Stepwise mutation of a nanobody against a bacterial plasmid stabilization protein

The starting design is a 117-residue nanobody (VHH), modelled with all three CDR loops against a bacterial plasmid stabilization protein. Structures and binding effects alike are computed here, and none has been measured. Residues are numbered sequentially along each chain, without an antibody numbering scheme.

Target sequence: MRYEIILAPEAVEDLRRLRANVRASVRDAIERHLRHEPARESKSRIKHLRGLRRPQYRLRVDEIRVYYDVSEETVEVLAIIPKSDSDAWLRETGEPAS

Starting design: EVQLVESGGGLVQTGGSLRLSCTASGSLSDMARMGWYRQVPGTQYELVAGITSTGKTKYEDSVKGRFTISRDNAKNTLYLQMNSLKPEDTGMYYCAGKNQWTLEISWGQGTQVTVSS

In CDR1, Asp30 and Arg33 form salt bridges with target Arg27 and Glu4, respectively. In CDR2, Thr54 rests against target Arg2 and Glu4, and Lys56 pairs with target Glu73. In CDR3, Gln100 hydrogen-bonds to target Glu31 and Arg35, Leu103 lies against target Val12, and Trp101 sits among the target's strand residue Leu7 and helical residues Leu15, Arg27, Ile30 and Glu31. Each step mutates the working design, the best so far, and is compared with it.

The first step, T52N + S53P in CDR2, lowers predicted affinity. Thr52 grazes target Glu4 and Ser53 lightly touches target Arg2, Glu4 and Arg35, but the variant cannot be placed reliably. Proline restricts the backbone and may distort the loop, although the two effects cannot be separated. Neither mutation is kept.

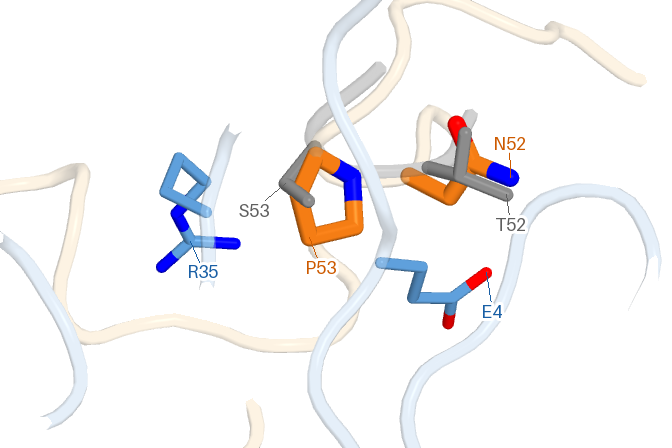
T52N + S53P near target Glu4 and Arg35, with old side chains in gray, new ones in orange and target residues in blue. The close-ups each come from a single predicted structure, whose polar contacts are dashed; the text goes by what most predictions agree on, which may be fewer bonds.

Q100L, in step 2, leaves predicted affinity about the same. Glutamine's hydrogen bonds to target Glu31 and Arg35 give way to a nonpolar contact between leucine and target Ile5. The exchange appears roughly even, and the working design retains Gln100.

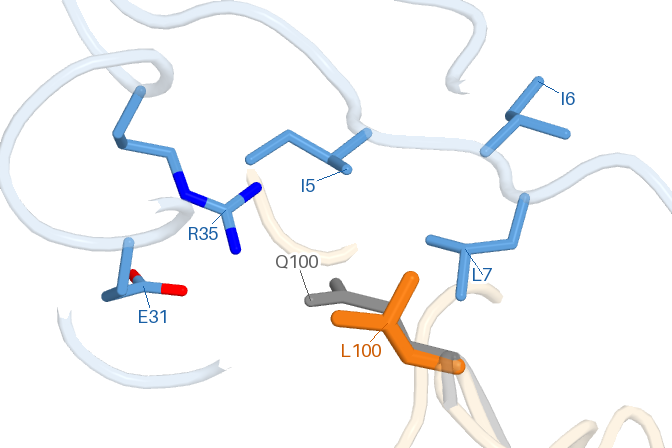
Q100L with target Ile5, Leu7, Glu31 and Arg35.

Step 3 introduces T52H, which is disfavored by the calculation and set aside. Threonine only brushes target Glu4, and the histidine variant has no dependable binding position. Since little contact is there to lose, the ring may simply be too bulky.

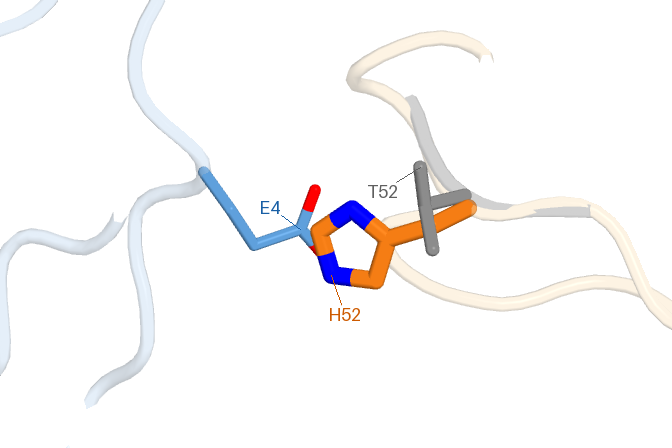
T52H beside target Glu4, with the variant laid onto the earlier design's pose.

With R33Y + K56R, step 4 gives a poorer predicted binder, whose placement is uncertain. Arginine preserves the positive charge that Lys56 offers target Glu73, whereas tyrosine cannot replace the salt bridge from Arg33 to target Glu4. That makes R33Y the likelier cause, but both mutations are dropped.

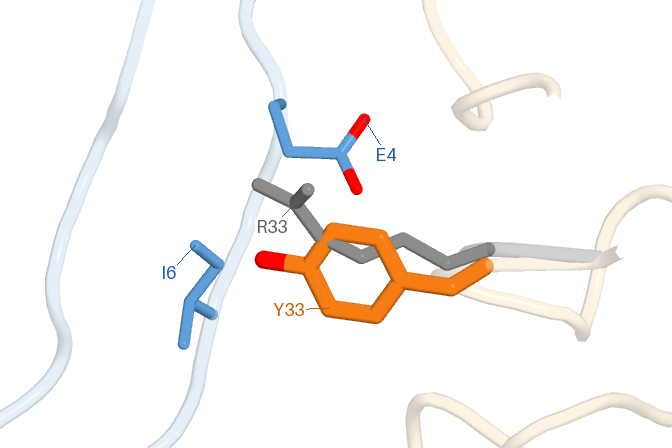
R33Y near target Glu4 and Ile6, with the variant superimposed on the earlier pose.

In step 5, T52S comes out about level in the prediction. Serine keeps the hydroxyl of the threonine that grazes target Glu4 and lacks only its methyl group. A small residue seems tolerable, though the variant's position is too uncertain to show its contacts. Thr52 stays.

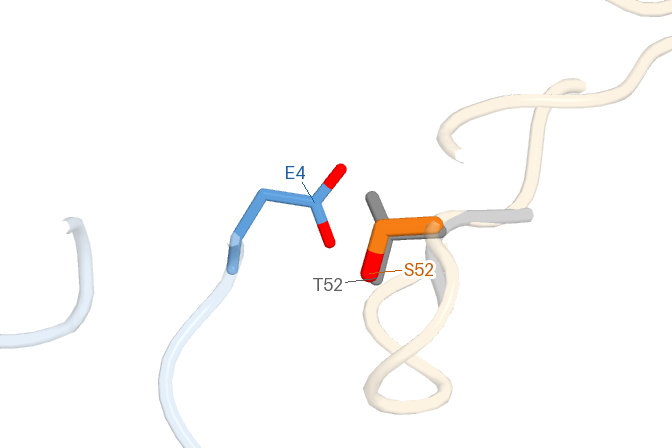
T52S beside target Glu4.

Predicted affinity falls with L103T in step 6. Leucine in this CDR3 position covers target Val12, and the shorter, branched threonine may reach it less well. No trustworthy model of the complex is available to confirm this, and Leu103 is retained.

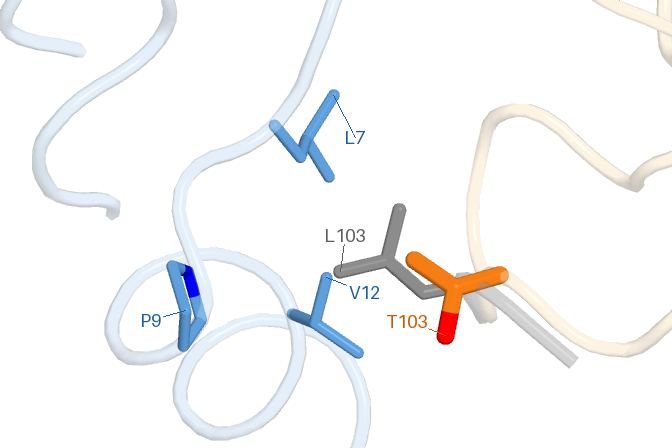
L103T with target Leu7, Pro9 and Val12.

Step 7, D30E + K56D, makes little difference to predicted affinity. The salt bridges from Asp30 to target Arg27 and from Lys56 to target Glu73 disappear, and neither new residue finds a lasting partner. The nanobody also sits differently, so the contacts do not explain the even result. The working design is unchanged.

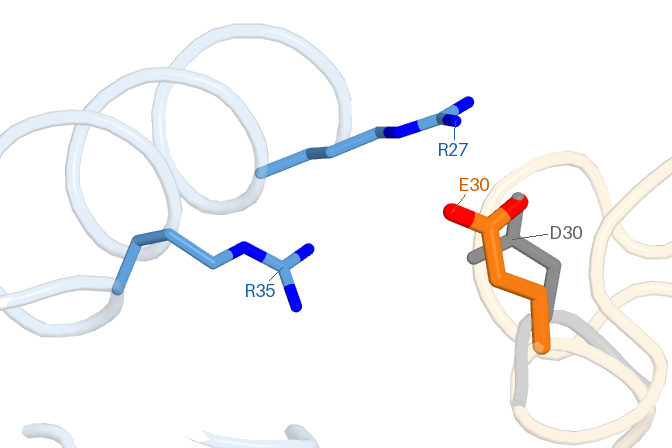
D30E with target Arg27 and Arg35, with the old binder laid onto the new pose.

S53D + W101M comes out behind in the prediction in step 8 and is discarded. Ser53 has only slight contacts, while Trp101 spans target Leu7, Leu15, Arg27, Ile30 and Glu31. The variant has no well-defined placement. A slender, flexible methionine plausibly fills less of this patch than the broad indole ring, but the aspartate's share is unknown.

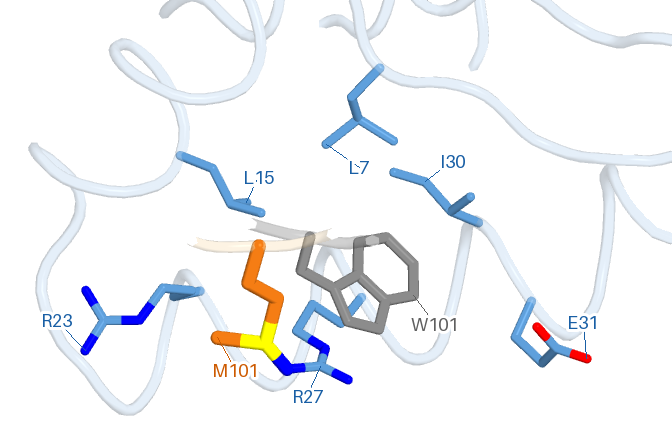
W101M among target Leu7, Leu15, Arg27, Ile30 and Glu31.

In step 9, S53D + T54V raises predicted affinity. Where serine merely brushed the target, Asp53 forms a salt bridge with target Arg35. Val54, similar in shape to threonine but nonpolar, keeps the contacts with target Arg2 and Glu4 and adds Tyr3. Meanwhile, binder Gln100 loses its hydrogen bond to Arg35. Either mutation may contribute, and both enter the working design. The result also points to W101M as the liability in step 8.

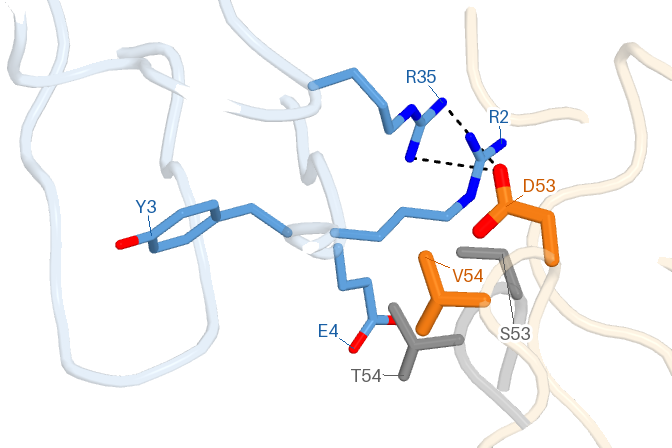
S53D + T54V with target Arg2, Tyr3, Glu4 and Arg35.

Step 10 tests R33S + W101V, and predicted affinity falls sharply. Serine removes the charge that pairs with target Glu4, and valine is probably too small to cover target Leu7, Leu15, Arg27 and Ile30 as tryptophan does. The complex cannot be modelled with confidence, nor the loss divided between the mutations. Neither is carried forward.

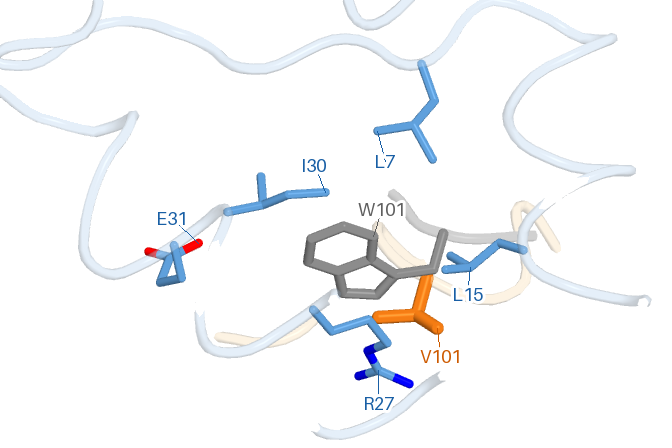
W101V near target Leu7, Leu15, Arg27, Ile30 and Glu31, with the variant overlaid on the earlier pose.

Q100L returns in step 11 and is favored by the calculation. By now Gln100 only skims target Ile5, Leu7, Glu31 and Arg35, while leucine again settles against Ile5. Elsewhere, binder Trp101 regains contact with target Glu31, and binder Asp30 loses its salt bridge to target Arg27. Unlike in step 2, leucine has no hydrogen bonds to displace, which may be why the same mutation now pays. Leu100 joins the working design.

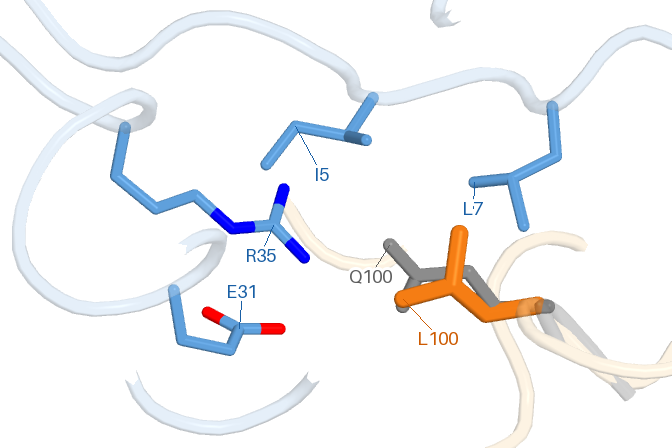
Q100L with target Ile5, Leu7, Glu31 and Arg35.

Step 12, K56N + W101Y, yields a much poorer predicted binder and is not kept. Lys56 at this stage has only marginal contact with target Glu73, so suspicion falls mainly on the loss of Trp101. Tyrosine is aromatic, but its smaller ring and hydroxyl may suit target Leu7, Leu15 and Ile30 less well. The variant's uncertain placement leaves this an inference.

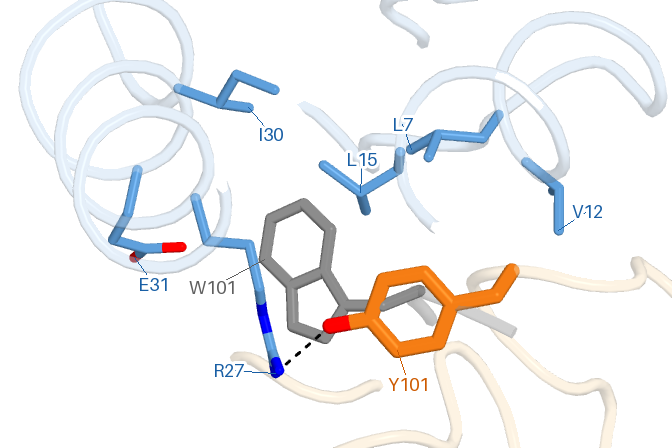
W101Y among target Leu7, Val12, Leu15, Arg27, Ile30 and Glu31.

The calculation strongly disfavors W101D + T102A in step 13 and finds no reliable arrangement for it. Thr102 only grazes target Val12. Aspartate at 101, however, removes the large ring and would put a charge against the leucines and isoleucine of the target, a cost that nearby Arg27 seems unlikely to repay. Both mutations are rejected.

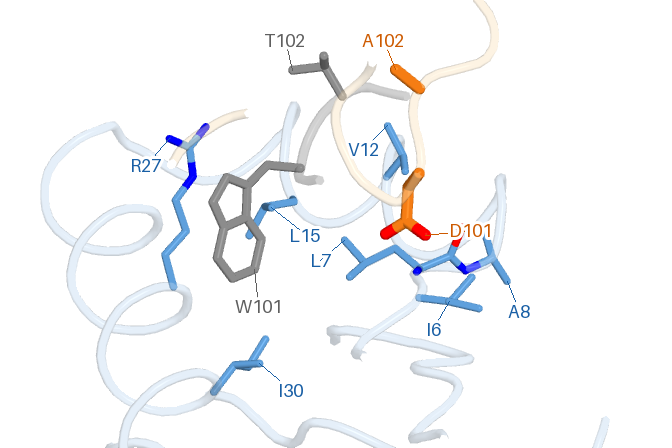
W101D + T102A near target Leu7, Val12, Leu15, Arg27 and Ile30, with the variant laid onto the earlier pose.

In step 14, T52Y + T102V comes out far behind in the prediction, with its position unresolved. Thr52 now lies snugly against target Glu4, while Thr102 lightly touches target Val12. Valine is close to threonine in size, so crowding by tyrosine is the more plausible cause, consistent with histidine in step 3. Both threonines remain.

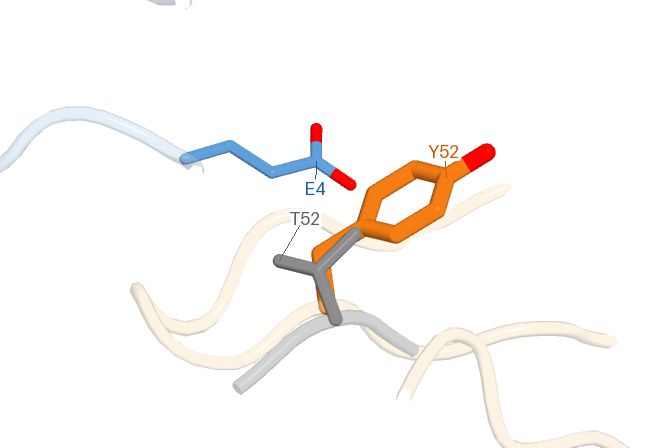
T52Y beside target Glu4, with the variant superimposed on the earlier pose.

K56R + L103N, in step 15, is a better predicted binder. Where lysine scarcely reached target Glu73, Arg56 lies against it, forms a salt bridge with it and hydrogen-bonds to the backbone of target Arg2. Asn103 preserves leucine's contact with target Val12 and adds a hydrogen bond to the backbone of target Leu7. Its amide extends farther than the hydroxyl of the threonine in step 6, which may explain why these polar residues fare differently. The gain belongs to the pair, and both are carried forward.

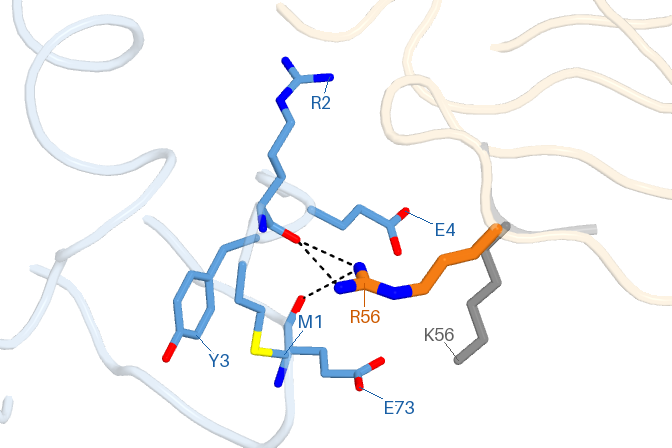
K56R with target Arg2, Tyr3, Glu4 and Glu73.

With D53T + W101L in step 16, predicted affinity falls steeply. Threonine gives up the salt bridge to target Arg35, and leucine, though hydrophobic, probably cannot span the surface from target Leu7 to Glu31 that tryptophan covers. The variant has no credible placement, and neither mutation is kept.

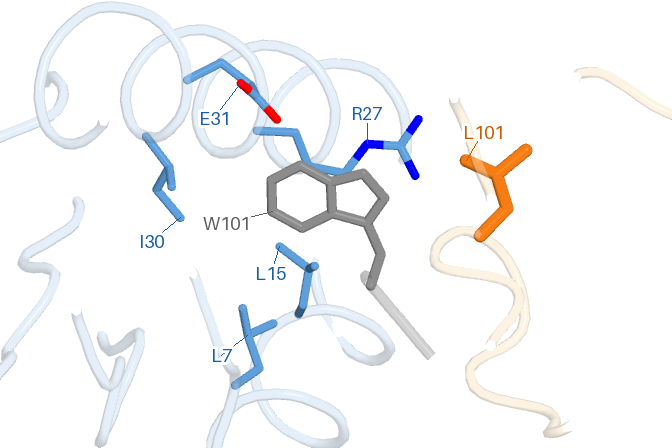
W101L near target Leu7, Leu15, Arg27, Ile30 and Glu31, with the variant overlaid on the earlier pose.

The best design overall is that of step 15, which carries S53D + T54V + K56R + Q100L + L103N. It is a far better predicted binder than the starting design, and its interface is modelled with moderate confidence.

Final design: EVQLVESGGGLVQTGGSLRLSCTASGSLSDMARMGWYRQVPGTQYELVAGITDVGRTKYEDSVKGRFTISRDNAKNTLYLQMNSLKPEDTGMYYCAGKNLWTNEISWGQGTQVTVSS

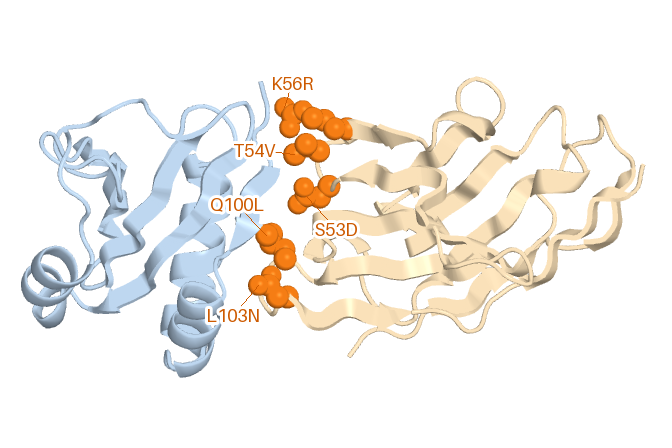
The final complex, with the target in pale blue, the binder in pale orange and side chains that differ from the start as orange spheres.

Against this target, the predictions favor a large aromatic side chain, tryptophan, at binder position 101, covering target Leu7, Leu15, Arg27, Ile30 and Glu31. Every variant that replaces it falls behind, although each also carries a second mutation. On either side, the preferred design has a hydrophobic Leu100 against target Ile5 and an Asn103 that both touches target Val12 and bonds to the backbone of Leu7.

Around these, the predictions favor complementary charges: binder Arg33 for target Glu4, Asp53 for target Arg35, and Arg56 for target Glu73 and the backbone of Arg2. Small residues suit the positions between them, with Thr52 against target Glu4 and Val54 against target Arg2. The salt bridge from binder Asp30 appears dispensable. The calculations argue against rings at 52, threonine at 103 and, on the evidence of paired mutations only, proline at 53, loss of the charge at 33 and smaller side chains at 101.